The target is shikimate kinase from Pedobacter, an enzyme of the pathway that leads to the aromatic amino acids. The site is a mostly helical patch of its surface, and the binder is a nanobody.

Target sequence: MEQQKKGIIFLIGFMGCGKSTKAKQLAQRLSCPVIDLDDEIVKAAGQSITDYFAAHGEAGFRILERETLHEFAYPETCVVATGGGLPCFFDNMDWINLHGKSVYLKMEPAQLVSRLQKREKRPLIKDMDDPTLLQFIEQKLGEREPFYSQATYILNAFDLSAEELEKTVFP

Starting nanobody: QVQLQESGGGLVQAGGSLRLSCAASGSTSGIKTMGWYRQAPGKQRELVAVIFGTFIYYADSVKGRFTISRDNAKNTVYLQMDSLRPEDTAVYYCNARVWGGRLTEYWGQGTQVTVSS

In silico complex, binder last:
């Protein structure tokens, strides 16, 4: 039986795990659109996430994030990159798993430290030394792991190829 | 093209109750989300409650005391506020969101709620 490569594929994981890059690469292999939900939130709000947080607080932002997840007009087949926090609120993981396949791009905290230093200019963490950053990541990832682990697939993202990702989602 | 009109605010003693109403008029057919925010003097506006289809959210500070409900036939959202505390004193704003190709937000002008000790 030949597999049909259709549906919505959600990539989730901590910041620095490569969600945006892997989403673009997988979408290219599948010849389908890539959707970055943080970009769609900015378009919907007409302002930056930072400005929206300042005006509405975190709770207001998390509601907008959920609304965008639900209201976006997804193509029949697409790859969706989510913000790192999206899976952790409300019923978002349940909704994701009901409407598509989810992939947790897992990385160990030490690997994330290395990748985040190469992608500096993140205001929250730019002044942290490596031990402080590692501790911050360990704590935050520990809080988020129970949500990320609800994904349909869990893959070690270190050195993950787009081909391997495709074969996992469409074996 | 949506207008929101709040009503039901006022002065109430601690432990008392108030019911806020927000009637939407104009081009209301696209309204997906309605909710209530509040702003106390010198503080940032904070989300109180939201209703979106069958999904309901309450801020932790009001959970168990406040109830949001919606009458779609009247395009009206309600906030039943029970067991009021002085820290609930604020201007309460109705919010509505219309989803189409883009999000449009509408706000009421606010209604004052004052809870005396």
């Amino acid at each position: 039986m030949e597999q049909q490569k259709k549906g919505i594929i959600f990539l989730i994981g901590f910041m620095g795990c490569g969600k945006s890059t892997k989403a673009k690469q997988l979408a290219q292999r599948l010849s389908c659109p890539v959707i970055d939900l943080d970009d769609e939130i900015v378009k919907a709000a007409g302002q930056s996430i930072t400005d929206y947080f300042a005006a509405h607080g975190e709770a207001g932002f998390r509601i907008l994030e959920r609304e965008t997840l639900h209201e976006f007009a997804y193509p029949e087949t697409c790859v969706v990159a989510t913000g790192g926090g999206l899976p952790c609120f409300f019923d978002n993981m349940d909704w994701i798993n009901l409407h598509g396949k989810s992939v947790y791009l897992k990385m160990e905290p030490a690997q994330l430290v290395s990748r985040l230093q190469k992608r500096e200019k993140r205001p929250l963490i730019k002044d942290m030394d490596d031990p402080t950053l590692l501790q911050f990541i360990e704590q935050k990832l520990g809080e988020r792991e129970p949500f990320y682990s609800q994904a349909t697939y869990i893959l070690n993202a270190f050195d993950l190829s787009a081909e391997e990702l495709e074969k996992t989602v469409f074996p | 093209q949506v207008q929101l009109q709040e009503s039901g605010g006022g002065l109430v003693q601690a432990g008392g109750s108030l019911r806020l109403s927000c009637a939407a008029s104009g081009s209301t057919s696209g309204i997906k989300t309605m909710g209530w925010y509040r702003q106390a003097p010198g503080k940032q506006r904070e989300l109180v409650a939201v209703i979106f289809g069958t999904f309901i959210y309450y801020a932790d500070s009001v959970k168990g005391r406040f109830t949001i409900s919606r009458d779609n036939a009247k395009n009206t959202v309600y906030l039943q506020m029970d067991s009021l505390r002085p820290e609930d004193t604020a201007v309460y704003y109705c919010n509505a969101r219309v989803w189409g190709g883009r999000l449009t937000e509408y706000w009421g002008q606010g209604t004052q709620v004052t809870v005396s000790s």

Numbering runs sequentially along each chain, not by an antibody scheme. All structures here are computed, and the effect of each substitution is inferred from the modelled interface rather than measured.

The target offers hydrophobic surface at A59, I63 and F90, a charged stretch of R66, E67 and E71, and the polar rings of Y52 and H56. At the start, the binder's CDR2 covers the hydrophobic surface with V50, F55 and Y57. In CDR3, R97 pairs with target E67 and W99 lies across target A44, L64, E67, T68 and E71, while framework residues Y37 and W107 rest against target H56.

Is the K32L/R97K/L103Q variant predicted to bind more tightly than the starting design, our baseline? No, predicted binding is weaker. Binder K97 keeps the salt bridge to target E67 but lacks the arginine's hydrogen bond to target Y52. Q103 lets go of target A44, although binder T104 picks that residue up, and L32 settles against target E71. With three substitutions together, we cannot assign the loss to any one.

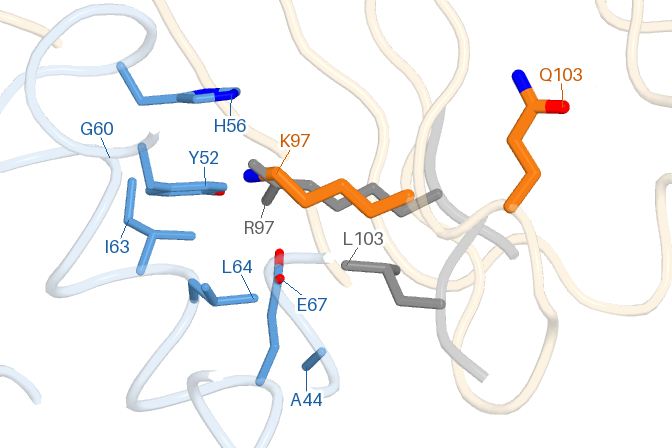
Binder substitutions R97K and L103Q near target A44, Y52 and E67, with old side chains in gray, new ones in orange and target residues in blue. In every panel, a dashed line is a polar contact in that particular model; the text counts only contacts that most of the models share.

What does K32Y/F52P/R97F do to binding? It greatly weakens predicted binding, and the nanobody can no longer be placed reliably. Phenylalanine cannot replace R97's salt bridge to target E67, and proline removes a ring that lay against target H70 and E71 and may distort CDR2. Either could contribute.

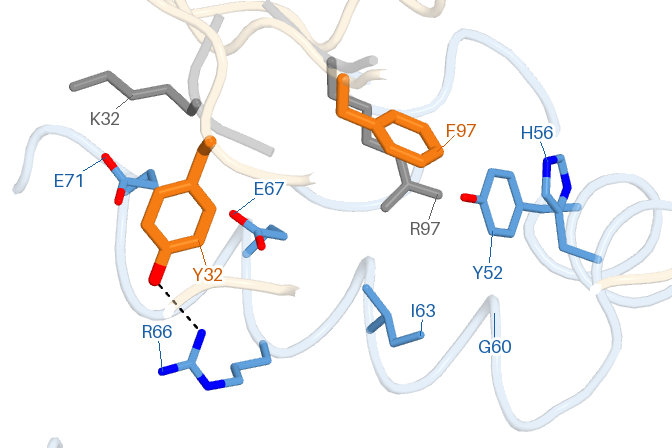
Binder substitutions R97F and K32Y, with target Y52, E67 and E71.

A quick check on F52L: gain, loss, or wash? A predicted wash, so the baseline stays. Leucine gives up the packing against target H70 and E71 and only grazes target R66 and E67. Apparently the binder's ring here adds little, despite sitting in the interface.

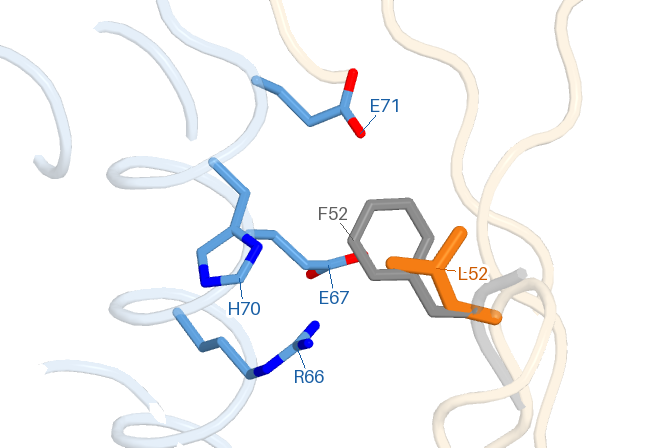
Binder substitution F52L beside target R66, E67, H70 and E71.

Does K32R/V50Y/W99N bind more tightly than the baseline? No, it is predicted to bind far more weakly. Binder R32 gains a salt bridge to target E71, and Y50 adds a hydrogen bond to target E67 while still touching I63. But N99 merely brushes target E71, where tryptophan covered a broad surface. That lost cover is a plausible cause, though this trial does not isolate it.

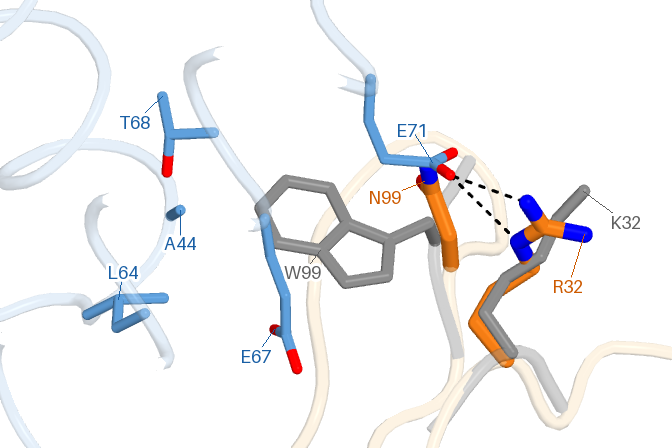
Binder substitutions W99N and K32R, with target A44, L64, E67, T68 and E71.

What does R97K do by itself? It strengthens predicted binding and enters the baseline. Lysine retains the packing and salt bridge with target E67 while giving up the hydrogen bond to target Y52. Elsewhere, binder Q44 gains a hydrogen bond to the backbone of target A54, so a small shift in seating may be responsible. It also follows that the first trial's loss involved at least one of the other substitutions.

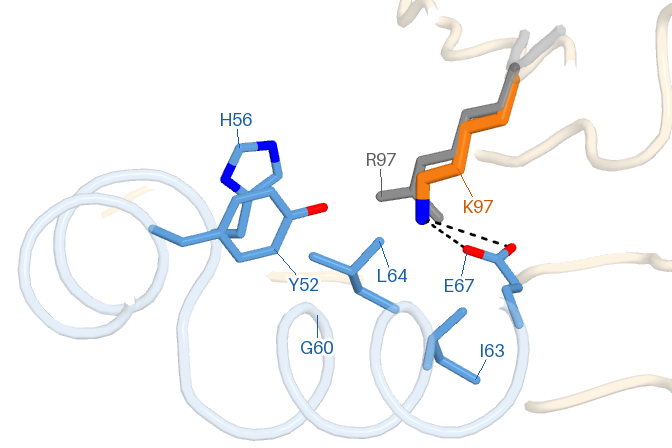
Binder substitution R97K near target Y52, L64 and E67.

Is K32R a gain, a loss, or a wash? A predicted loss. In this baseline, binder K32 in CDR1 already leans on target E71, and arginine keeps that contact and adds a salt bridge. The contacts do not explain the result, a reminder that an extra ion pair need not help.

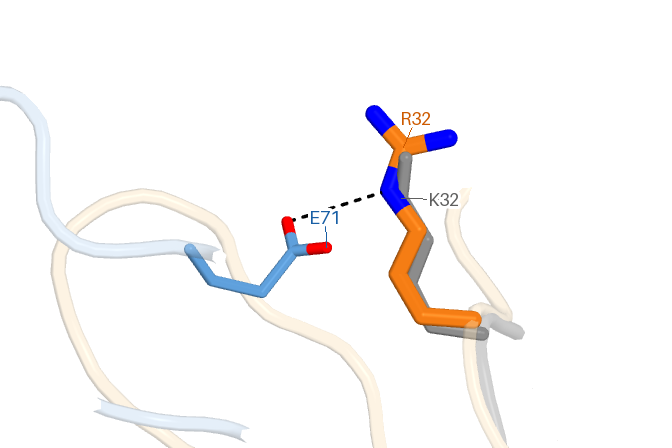
Binder substitution K32R beside target E71.

Does T33A tighten binding relative to the baseline? No, modelled binding is much weaker. Threonine in CDR1 sits against target E67 and hydrogen bonds to it, whereas alanine has no hydroxyl and hardly reaches it. Binder W99 also loses touch with target A44. The hydroxyl seems to matter in this particular baseline.

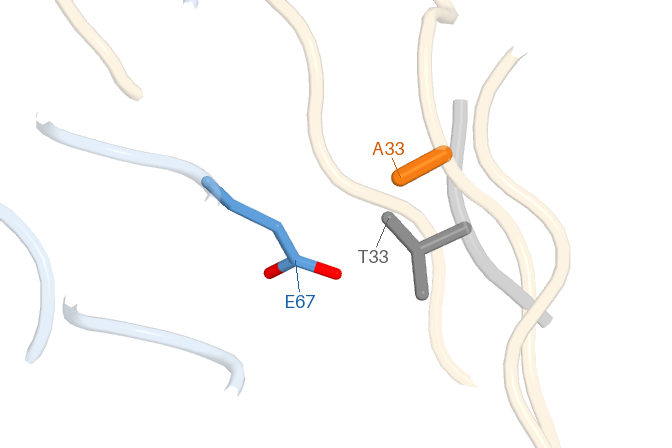
Binder substitution T33A beside target E67.

What happens to binding with F52I/Y57R/L103F? Predicted binding falls sharply, leaving no dependable pose to inspect. Binder Y57 had covered target A59, I63 and F90, and a charged arginine would seem a poor match for that greasy surface. The changes at binder positions 52 and 103 may share the blame.

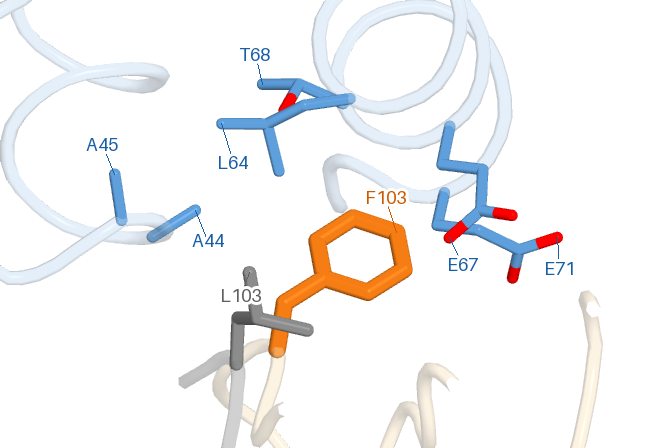
Binder substitution L103F, with target A44, A45 and L64.

Now F55V: gain, loss, or wash? A large predicted loss. The binder's phenylalanine spans target I63, R66 and F90, while valine reaches only R66. Binder F52 gains contact with that arginine too, and binder Y37 parts from target H56. Being hydrophobic is apparently not enough at position 55 without the reach of the ring.

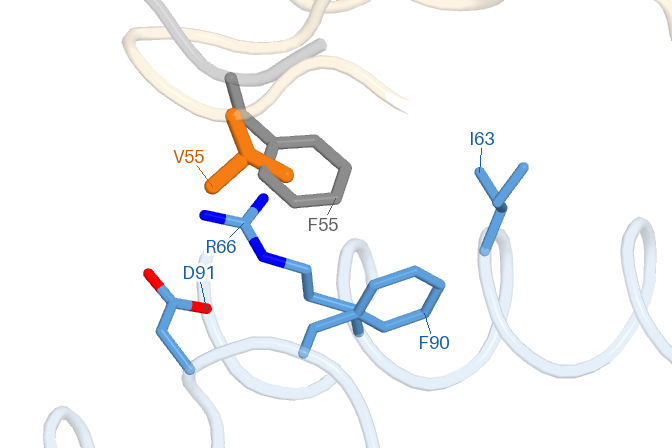
Binder substitution F55V among target I63, R66, F90 and D91.

Would E105L bind more tightly than the baseline? No, predicted binding is far weaker, and the binder's placement becomes uncertain. E105 in CDR3 hydrogen bonds to target Y52 and H56. Leucine offers those polar rings no such partner, which probably accounts for the loss.

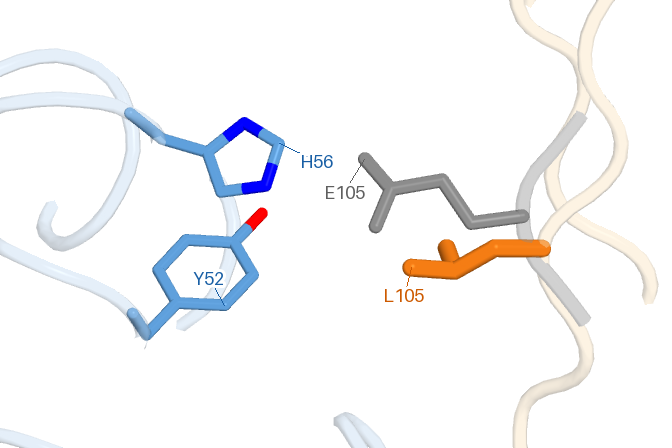
Binder substitution E105L beside target Y52 and H56.

What, then, does E105Q do? It also weakens predicted binding greatly. Glutamine has nearly the shape of glutamate, yet it makes neither hydrogen bond and only skims target Y52, while binder Y37 loses target H56. This suggests that the charged carboxylate itself is needed, perhaps because both its oxygens are strong acceptors.

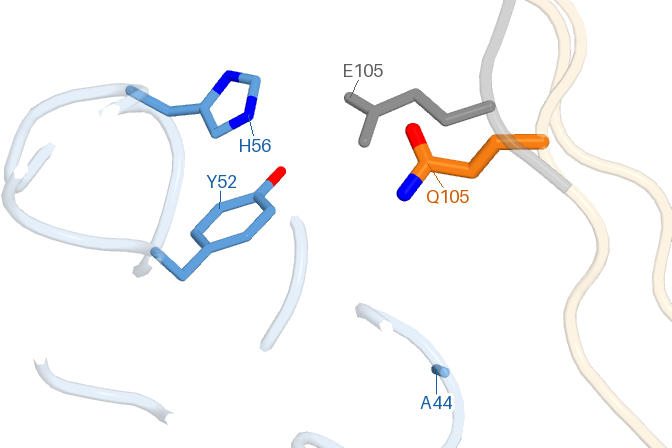
Binder substitution E105Q, with target A44, Y52 and H56.

Is V50Y/R102Y/E105L a gain, a loss, or a wash? A heavy predicted loss, with no trustworthy pose. Binder V50 had rested on target I63, and R102 had only glanced off target K43 and G46. E105L is damaging alone, so we learn only that the two tyrosines do not rescue it.

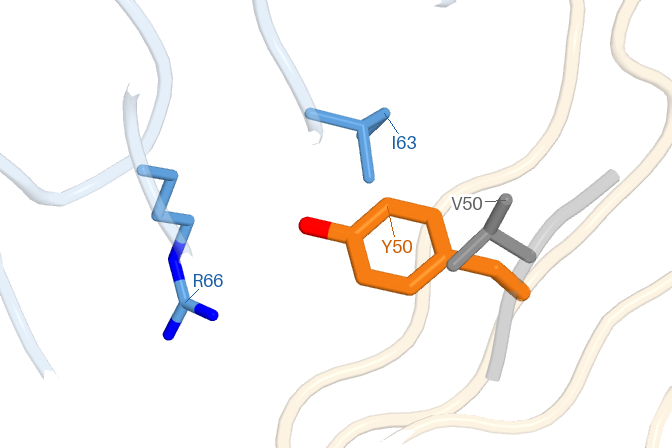
Binder substitution V50Y near target I63 and R66.

Does T33A/K97R/G101K bind more tightly than the baseline? Yes, it is predicted to, and it becomes the new baseline. The restored binder R97 regains its hydrogen bond to target Y52 and keeps the salt bridge to target E67. A33 again scarcely meets that glutamate, K101 in CDR3 finds no lasting partner, and binder F52 loses target H70.

Notice that T33A was very costly alongside K97. Perhaps arginine, with more hydrogen bond donors, satisfies target E67 without the threonine, or perhaps K101 adds a distant attraction to the acidic surface. The trial cannot separate these ideas, but it shows that a substitution harmful in one setting can belong to an improvement in another.

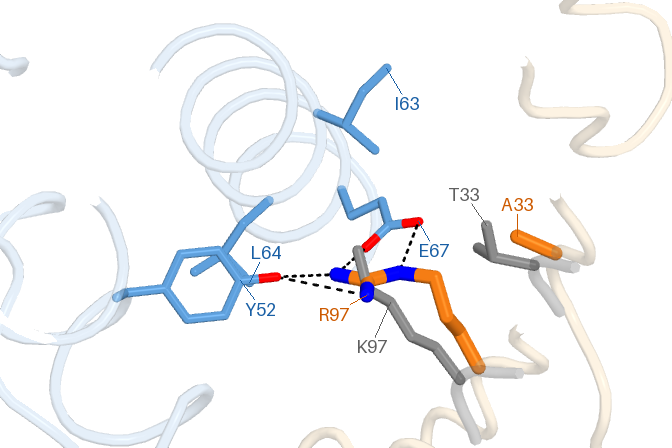
Binder substitutions K97R and T33A, with target Y52, I63, L64 and E67.

What does F55S do to binding? It weakens it in the prediction. Serine abandons target I63 and F90 and makes only faint contact with target R66 and D91. Binder F52 takes up target I63, R66 and F90, which may cushion the loss, but binder Y57 slips off I63. As with valine, a smaller side chain seems unable to do the ring's job.

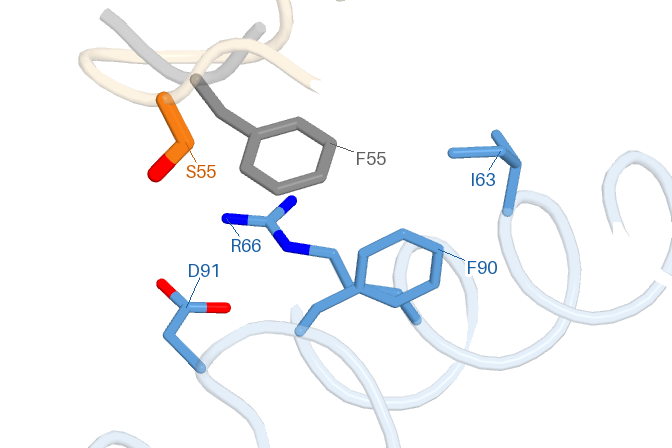
Binder substitution F55S among target I63, R66, F90 and D91.

And W99F: gain, loss, or wash? A large predicted loss. Phenylalanine keeps target E67 and E71 but no longer reaches A44, L64 or T68. Binder L103 picks up target L64 while losing its backbone hydrogen bond to target A44, and binder E105 loses its bond to target H56. The larger indole appears both to cover the surface and to hold the rest of CDR3 in position.

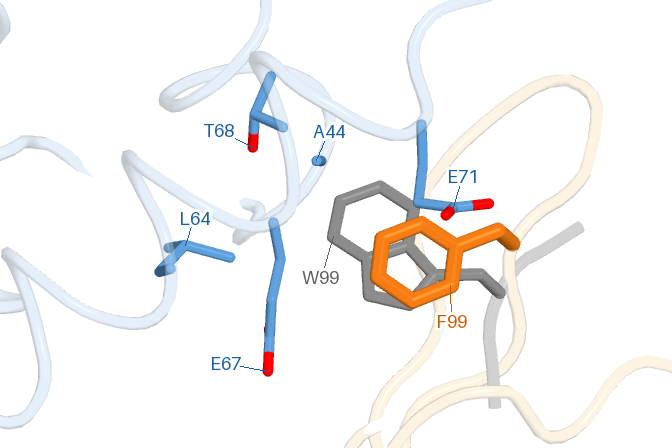
Binder substitution W99F, with target A44, L64, E67, T68 and E71.

Does the F52E variant bind more tightly than the baseline? Yes, predicted binding is tighter, and the substitution is carried forward. Binder position 52 trades packing against target E71 for a salt bridge to target R66. The new carboxylate also lies near target E67 and E71, but the attraction seems to outweigh that repulsion. This fits the leucine trial, where the ring looked dispensable.

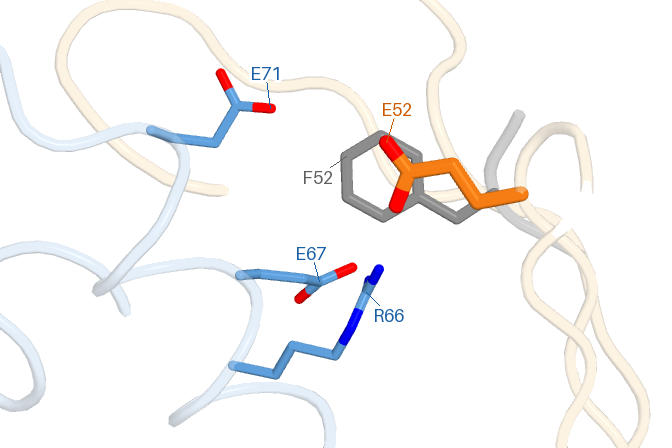
Binder substitution F52E beside target R66, E67 and E71.

What does K32E/L103G/E105Y do? It weakens predicted binding severely, and no reliable pose emerges. Binder K32 had formed a salt bridge with target E71, which glutamate would repel. Glycine may loosen the backbone that bonds to target A44, and tyrosine removes the carboxylate serving target Y52 and H56. Any of these could hurt.

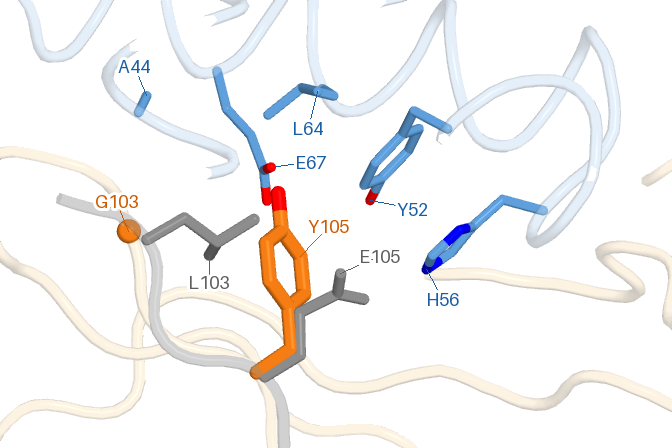
Binder substitutions E105Y and L103G laid onto the earlier design's pose, with target A44, Y52 and H56.

Is E52S/F55D/L103V a gain, a loss, or a wash? A large predicted loss. Binder S52 hydrogen bonds to target E67, D55 takes over the salt bridge to target R66, and V103 keeps the backbone bond to target A44. However, D55 leaves target I63 and sits near the like charge of target D91. The binder's framework also loses contacts, Y37 with target H56 and Q44 with the backbone of target F53 and A54. Removing the F55 ring is a likely contributor, given the earlier trials there.

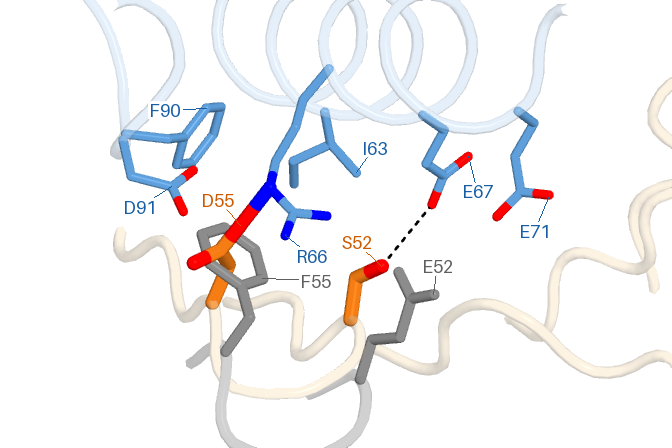
Binder substitutions F55D and E52S, with target I63, R66, E67, F90 and D91.

The best design is therefore the starting nanobody with T33A/F52E/G101K, position 97 having returned to arginine. It is predicted to bind far better than the start, and its interface is modelled with confidence.

Final sequence: QVQLQESGGGLVQAGGSLRLSCAASGSTSGIKAMGWYRQAPGKQRELVAVIEGTFIYYADSVKGRFTISRDNAKNTVYLQMDSLRPEDTAVYYCNARVWGKRLTEYWGQGTQVTVSS

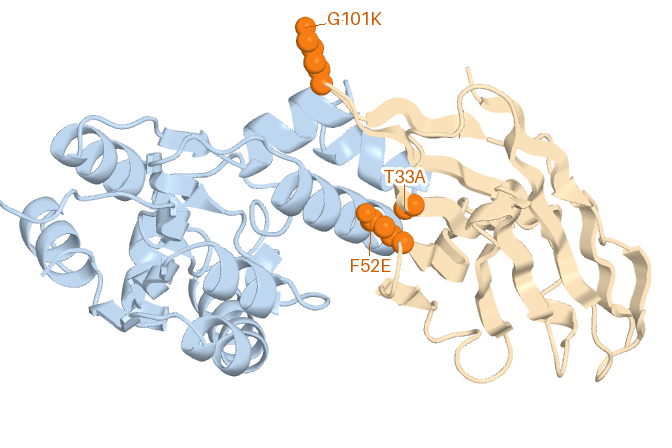
The whole final complex, with the target in pale blue, the binder in pale orange and side chains that differ from the start as orange spheres.

So what does this target want from a binder? The predictions most clearly favor tryptophan at binder position 99, spanning target A44, L64, E67, T68 and E71, phenylalanine at 55 over target I63, R66 and F90, and glutamate at 105 for target Y52 and H56. They also favor a positive side chain at 97 facing target E67: lysine accompanied by T33, or arginine, which appears with A33 and K101 in the best design. Glutamate is preferred at binder position 52, opposite target R66, and lysine over arginine at 32, opposite target E71.

Binder V50 and Y57 complete the cover of target I63, the backbone of L103 bonds to target A44, and the framework contributes through Y37, Q44, L47 and W107, though none of these is tested alone. The predictions argue against shrinking the rings at binder positions 55 and 99, removing the charge at 105, or counting on a new salt bridge to repay the loss of their packing.